The target is a gamma-glutamylcyclotransferase protein from Gammaproteobacteria, possibly just one domain of it. The site combines strand residues, among them an acidic glutamate, with loops bearing aromatic, aliphatic and charged side chains. The binder is a nanobody, numbered sequentially rather than by an antibody scheme. All structures and binding outcomes here are computer predictions, not measurements.

Target sequence: MFYFAYGSNMLIARLAERVPSVRPAGRAWLVGHQLHFHLSGSDESGKCNVLHTGNDSDIVHGALYELDAERLDRLHAAEGPPYVFLELDVGTPDGVVRAATYRGRPEYLDDALVPFDWYRDFVTHGAREHGLPPDYVARLEGVTTWRDPDEQRAQHNRRILQHQATNVIRDPVRN

Starting nanobody: DVQLVESGGGLVQPGGSLRLSCAASESTFSNRMMAWYRQGPGEQRELVAVITYNGQTSYADSVKGRFTISRDNAKNMVYLLMSNLRPEDTAVYYCNRFSGSPWGQGTQVTVSS

Computed backbone of the complex, before any changes:
Amino acid sequence: MFYFAYGSNMLIARLAERVPSVRPAGRAWLVGHQLHFHLSGSDESGKCNVLHTGNDSDIVHGALYELDAERLDRLHAAEGPPYVFLELDVGTPDGVVRAATYRGRPEYLDDALVPFDWYRDFVTHGAREHGLPPDYVARLEGVTTWRDPDEQRAQHNRRILQHQATNVIRDPVRN
Amino acid sequence: DVQLVESGGGLVQPGGSLRLSCAASESTFSNRMMAWYRQGPGEQRELVAVITYNGQTSYADSVKGRFTISRDNAKNMVYLLMSNLRPEDTAVYYCNRFSGSPWGQGTQVTVSS
């Protein structure tokens, strides 16, 4: 099964903390949707959501991962109550594929929310990692952020960003 | 019903100080990050300062070193001590959760020479 990530899970180092041994399957895009940082996270900051607009010019870019049923179950547990699971058609360079994704429940959405700087950086670094369009990455870099007042949380997440090249792409050694 | 009551605004000269207060309902306040926002004439509402339930803080660059957010968890109160006020600090000031809705009436701060 394919999983379409459009937020912090585009960064392989971040996703690997929740779901081990993920298999990247290239870049993808979701038509008729807009990316917003308006989903209420447990830390009270804004997290990514895809808002269905139905306008064919609205495109959310993201990454595909190939997941088996066990890894999909772990992902479901990690996403929690703010998101609902659904399957959508996404575009890829090789055609349209059906992918699992998550969309925020309406009761968790608030357009006044602001993402923390480290969270937005997960999204931009993940977007670069998968080769998403440069103008899309530039728009992500322009998103207004707030400095996380919780210094331990900020430091922890900054370390994930600093280690992304060494921790994520290596295949684990197995017997 | 969510209640947010801001007070302490007024007219002050540049370089002056004001202390804003916010009374919040228990449901708005409990275990939440609290924030001060401001909205100048013709501008969008913007974050000014944030405080976690445990007292950790962060500030907009424009007010860092001049403003201090604090809270009294026993009384469900949030404060903003504003020092070295400038004309560009003129705005209606609002308190709320970091993810704010609904809004109180705010309190006007006017910095005028």
């Amino acid at each position: 099964m394919f999983y379409f990530a459009y937020g912090s899970n585009m960064l392989i180092a971040r996703l690997a903390e929740r779901v081990p041994s993920v298999r990247p399957a290239g870049r993808a895009w979701l038509v008729g949707h807009q990316l917003h940082f308006h989903l209420s996270g447990s830390d009270e900051s804004g997290k990514c959501n895809v808002l269905h607009t139905g306008n064919d010019s609205d495109i959310v870019h993201g990454a595909l991962y190939e997941l088996d049923a066990e890894r999909l179950d772990r992902l479901h547990a990690a996403e929690g109550p703010p998101y609902v699971f659904l399957e959508l058609d996404v575009g890829t360079p090789d055609g349209v594929v059906r992918a699992a994704t998550y969309r925020g429940r309406p009761e968790y959405l608030d357009d006044a929310l602001v993402p923390f700087d480290w969270y937005r950086d997960f999204v931009t670094h993940g977007a670069r990692e998968h080769g998403l369009p440069p103008d899309y990455v530039a728009r992500l870099e322009g998103v207004t952020t707030w400095r996380d007042p919780d210094e331990q949380r900020a430091q922890h997440n900054r370390r994930i960003l600093q280690h992304q090249a060494t921790n994520v792409i290596r295949d684990p050694v197995r017997n | 019903d969510v209640q947010l009551v801001e007070s302490g605004g007024g007219l002050v000269q540049p370089g002056g100080s004001l202390r804003l207060s916010c009374a919040a309902s228990e449901s708005t306040f409990s275990n939440r990050m609290m924030a001060w926002y401001r909205q100048g004439p013709g501008e969008q509402r913007e974050l000014v300062a944030v405080i976690t339930y445990n007292g950790q803080t962060s500030y907009a660059d424009s007010v860092k070193g001049r403003f201090t957010i604090s809270r009294d968890n026993a009384k469900n109160m949030v404060y903003l001590l504003m020092s070295n006020l400038r004309p560009e600090d003129t705005a209606v000031y609002y308190c709320n959760r970091f993810s704010g809705s609904p809004w109180g009436q705010g309190t006007q701060v006017t910095v005028s020479s």

Each candidate carries a few swaps in the nanobody and is compared with the reference, the best design so far, initially the starting sequence.

The first candidate swaps R to N at position 32, M to L at 33 and S to D at 101. Binder M33 lies against target E44 and F116 and hydrogen-bonds to E44 through the backbone; R32 grazes E44, and S101 grazes target D110. The modelled interaction gets much weaker, and no reliable pose emerges. Losing a positive charge and adding a negative one may suit these acidic neighbours poorly.

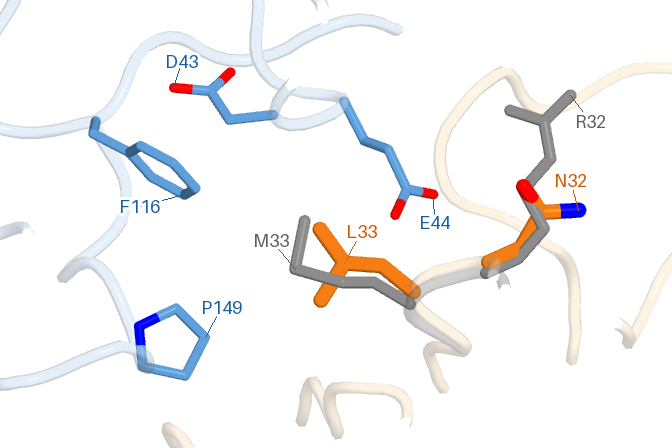
M33L and R32N overlaid on the reference pose near D43, E44, F116 and P149, with old side chains gray, new ones orange and target residues blue. Dashes in these pictures mark polar contacts in a single prediction; the discussion ignores those that don't recur across predictions.

The next swaps are Y to K at position 59 and G to T at 100. Binder Y59 only brushes target W146, and G100 brushes D110 and A112. The candidate scores far below the reference, with no dependable placement. Such light contacts explain little, though glycine may allow the CDR3 loop a shape that threonine resists.

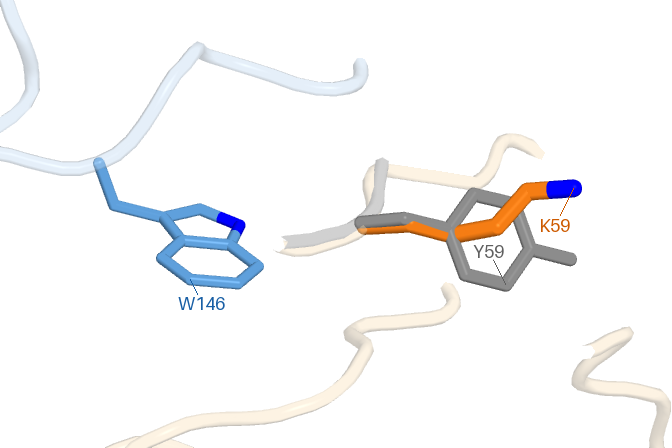
Y59K overlaid on the reference pose beside target W146.

Another candidate has N to H at position 31 and Y to W at 59, where the old residues lightly touch target E44 and W146 respectively. This pair is expected to hurt binding. The pose is uncertain, and the contacts offer no explanation, but keeping position 59 aromatic does not protect this candidate.

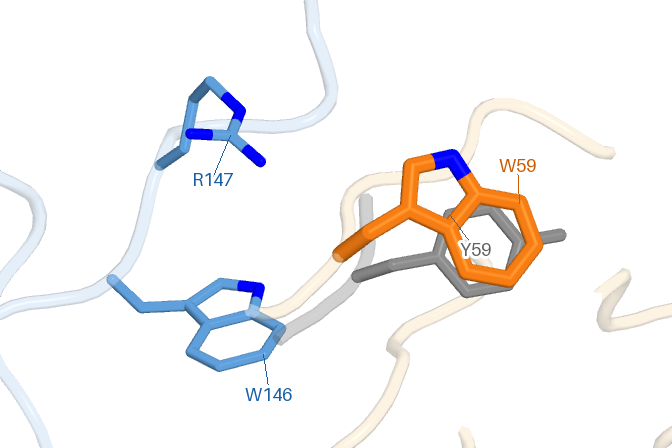
Y59W with target W146 and R147.

Next come V to Y at position 50 and G to I at 100. Binder V50 rests against target W146, while G100 skims D110 and A112. Predicted binding is far weaker, without a settled pose. Valine may fit the tryptophan in a way tyrosine cannot, or a branched residue may again disturb CDR3.

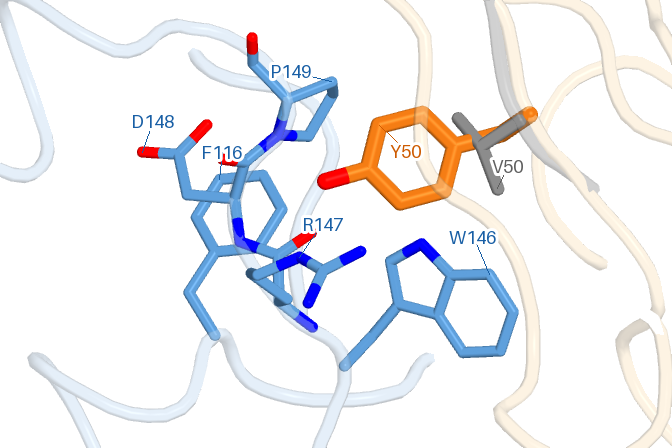
V50Y overlaid on the reference pose near target F116 and W146 to P149.

The following candidate swaps S to Y at position 58 and F to H at 98. Binder S58 hydrogen-bonds to target W146 and the backbone of R147, and sits against P149. Binder F98 nestles among E44, S45, F116 and W146. The modelled interaction weakens sharply, leaving no trustworthy pose. Tyrosine probably cannot reproduce serine's short-reach bonds, and histidine is a smaller, more polar partner for the target's rings.

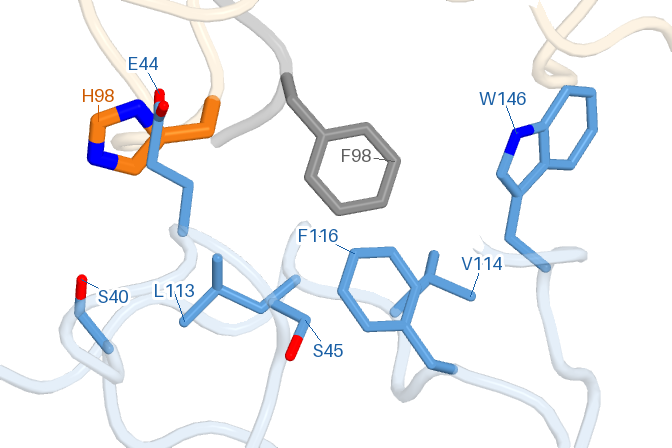
F98H overlaid on the reference pose among target E44, S45, F116 and W146.

Two serines change next: S to G at position 58 and S to T at 99. The first bonds to target W146 and R147, and the second leans on L113. The result scores well below the reference, and its placement is unresolved. Glycine has no hydroxyl to offer, which suggests that small size alone is insufficient at 58, although threonine could also be responsible.

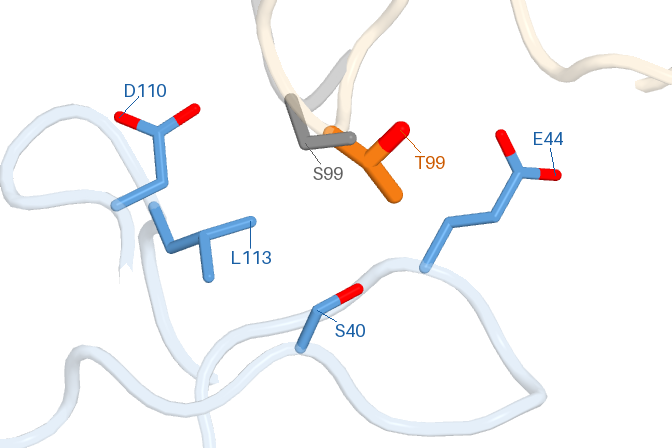
S99T overlaid on the reference pose near target D110 and L113.

A further candidate combines T to V at position 28, R to K at 32 and S to D at 58. Binder T28 has no lasting contact, R32 grazes target E44, and S58 holds its two hydrogen bonds. These swaps are expected to hurt badly, and no pose is convincing. Aspartate might seem suited to target R147, but serine's bond is to that residue's backbone, and a carboxylate cannot stand in as a hydrogen-bond donor.

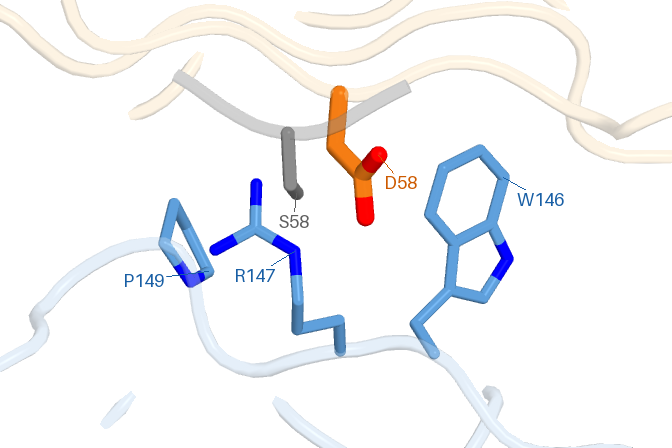
S58D with target W146, R147 and P149.

The next set is R to G at position 32, Y to H at 59 and F to M at 98. Binder R32 and Y59 lie at the fringe, by target E44 and W146, while F98 contacts both, plus S45 and F116. Computed binding falls steeply, with no reliable pose. Methionine is hydrophobic but lacks the flat ring that may be needed against F116 and W146; its effect cannot be separated from the other two.

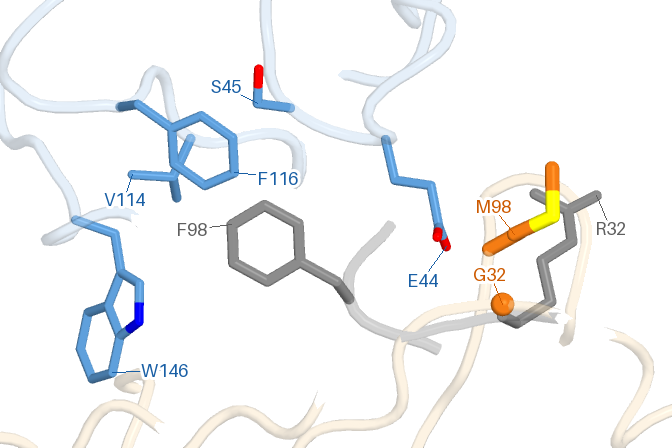
F98M and R32G overlaid on the reference pose near target E44, S45, F116 and W146.

Then come Q to G at position 56 and S to R at 101. Binder Q56 lies against target P149 and hydrogen-bonds to its backbone, while S101 grazes D110. The modelled interaction gets stronger, and this candidate becomes the reference, carrying both swaps forward. G56 now only brushes P149, and R101 brushes target A112, so the contacts do not explain the gain. Glycine may ease the CDR2 turn, or arginine may complement the nearby acidic surface.

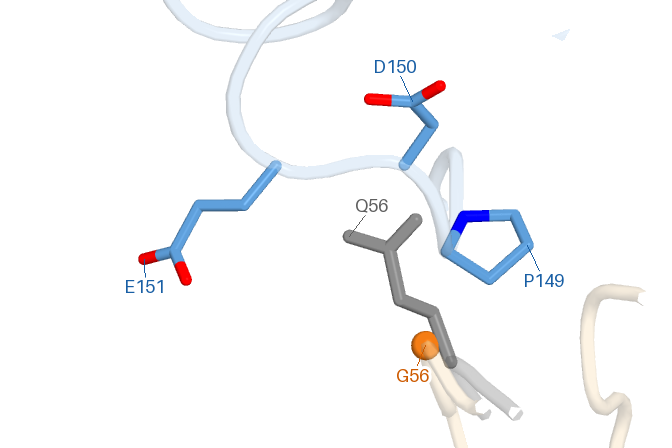
Q56G with target P149, D150 and E151.

On this background, a candidate swaps G to P at position 56, Y to D at 59 and F to Y at 98. Binder G56 and Y59 lightly touch target P149 and W146, and F98 retains its four neighbours. It scores far below the reference and cannot be placed reliably. Proline may constrain the turn, and tyrosine's hydroxyl may not be accommodated where phenylalanine fits.

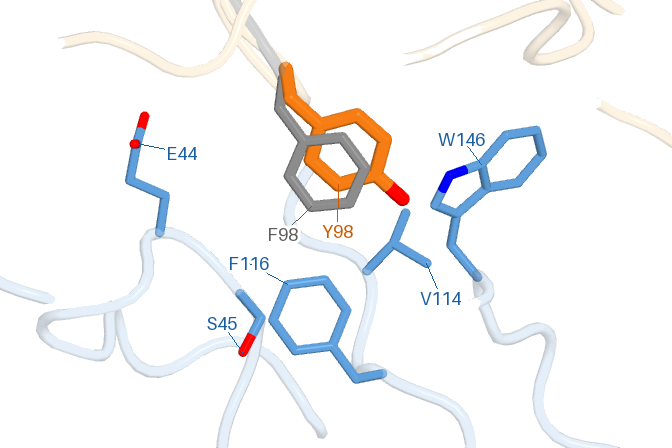
F98Y overlaid on the reference pose among target E44, S45, F116 and W146.

Another pairs M to F at position 33 with F to A at 98. Binder M33 now contacts target P149 as well as E44 and F116, the latter two shared with F98. The predicted interaction is much weaker, and the pose is unclear. Alanine likely leaves a gap that a ring at 33 cannot fill, and methionine's flexibility may itself matter.

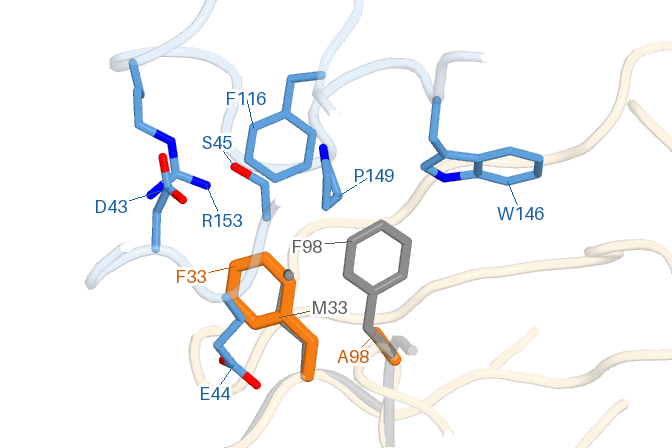
M33F and F98A overlaid on the reference pose near target E44, F116, W146 and P149.

The next candidate has T to I at position 28, S to K at 30 and N to S at 54. None of these binder residues touches the target consistently. The swaps are expected to help, and all three pass into the new reference. Their replacements make no lasting contacts either, so any benefit is presumably indirect, perhaps through loop shape or added positive charge near an acidic site.

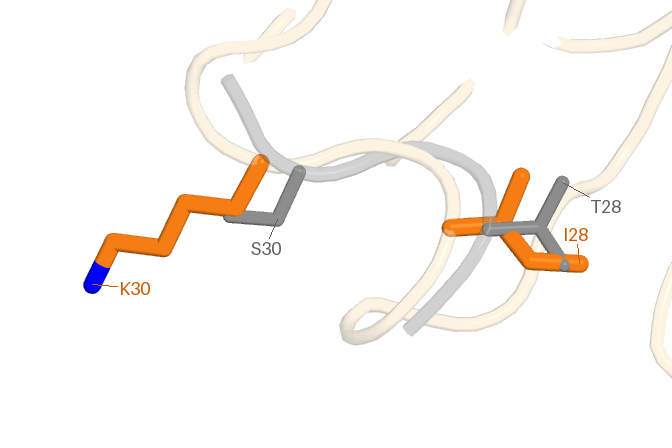
T28I and S30K, with no target residue near enough to be drawn.

Two reversions, I to T at position 28 and G to Q at 56, then accompany S to N at 58. Binder I28 has no steady partner, G56 brushes target P149, and S58 bonds to W146 and R147 while resting against R147 and P149. The modelled interaction gets far weaker, with no dependable pose. The starting design holds a pose with both T28 and Q56, so suspicion falls on asparagine, whose amide may not match serine's bonding geometry.

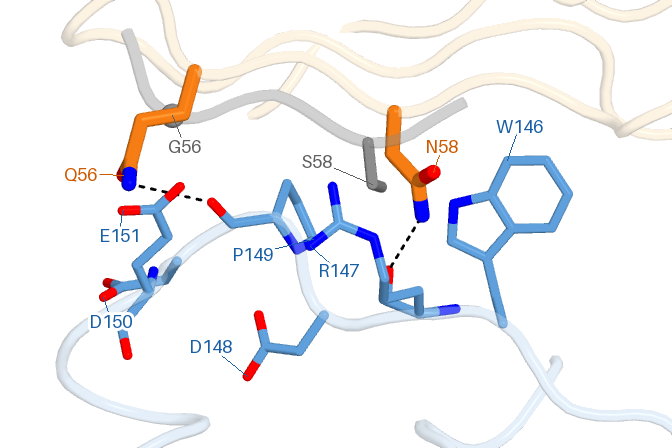
S58N and G56Q beside target W146 to E151.

The following swaps are G to K at position 56, S to R at 58 and S to G at 99. The old residues respectively brush target P149, bond to W146 and R147, and lean on L113. This candidate scores far below the reference, its placement uncertain. Like the other replacements at 58, arginine lacks serine's compact hydroxyl, and it may also repel target R147.

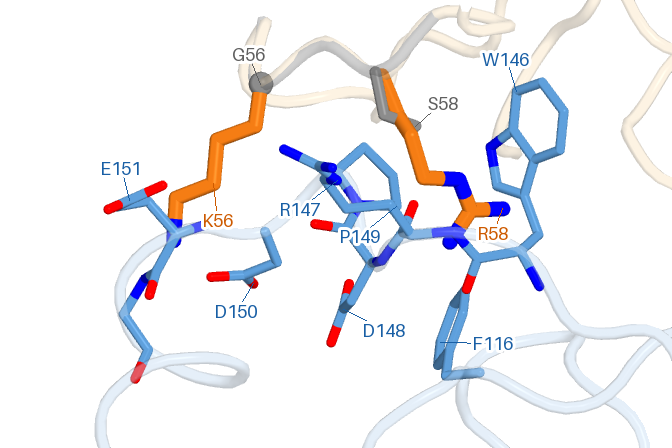
S58R and G56K overlaid on the reference pose near target F116 and W146 to Q152.

Another candidate swaps V to D at position 50 and G to K at 56, where the old residues rest on target W146 and skim P149. The pair is expected to hurt greatly, and yields no credible pose. Aspartate puts a charge against the tryptophan, so both replacements tried at 50 are consistent with a need for a compact nonpolar group, though neither was tested alone.

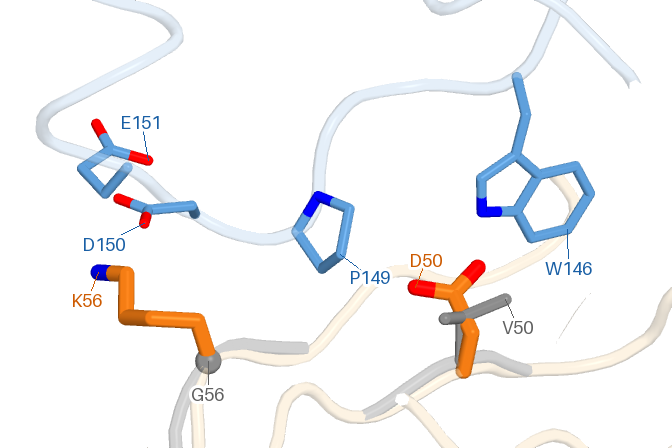
V50D and G56K overlaid on the reference pose near target W146, P149, D150 and E151.

The best design therefore carries I28, K30, S54, G56 and R101. It scores far above the start in predicted binding, although its interface is modelled with only moderate confidence. In this model, binder R101 forms a salt bridge with target D110, and binder R32 lies against E44.

Final nanobody: DVQLVESGGGLVQPGGSLRLSCAASESIFKNRMMAWYRQGPGEQRELVAVITYSGGTSYADSVKGRFTISRDNAKNMVYLLMSNLRPEDTAVYYCNRFSGRPWGQGTQVTVSS

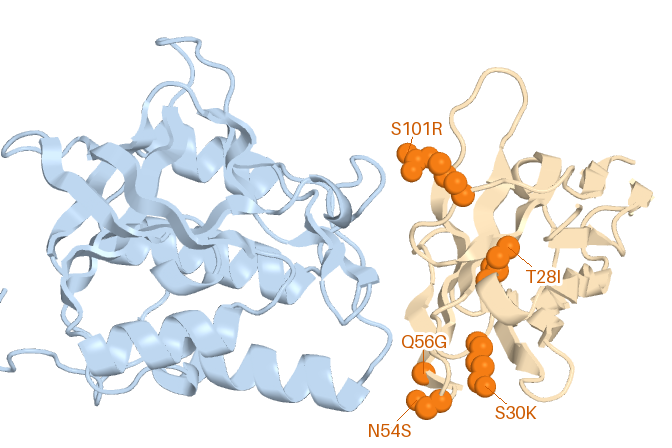
The final complex, with the target pale blue, the binder pale orange and the side chains changed from the start as orange spheres.

The predictions favor a binder that surrounds target W146 with nonpolar side chains: L47, V50, A60 and, above all, F98, which also reaches E44, S45 and F116. They favor serine at 58 for hydrogen bonds to W146 and the R147 backbone, methionine at 33 against E44, F116 and P149, T52 against P149 and D150, and serine at 99 beside L113. At the edges, the best design has glycine at 56 and arginines at 32 and 101 facing acidic target residues, though binder K64 remains close to the like charge of target R147.

The changes to avoid are replacements of S58 or F98, bulk or charge at 50, and branched residues in place of G100. Binder Y59 is also best retained, despite its slight contact. Because every candidate combines swaps, these preferences are inferences, but the predicted gains come from changing peripheral loop positions while leaving the core contacts intact.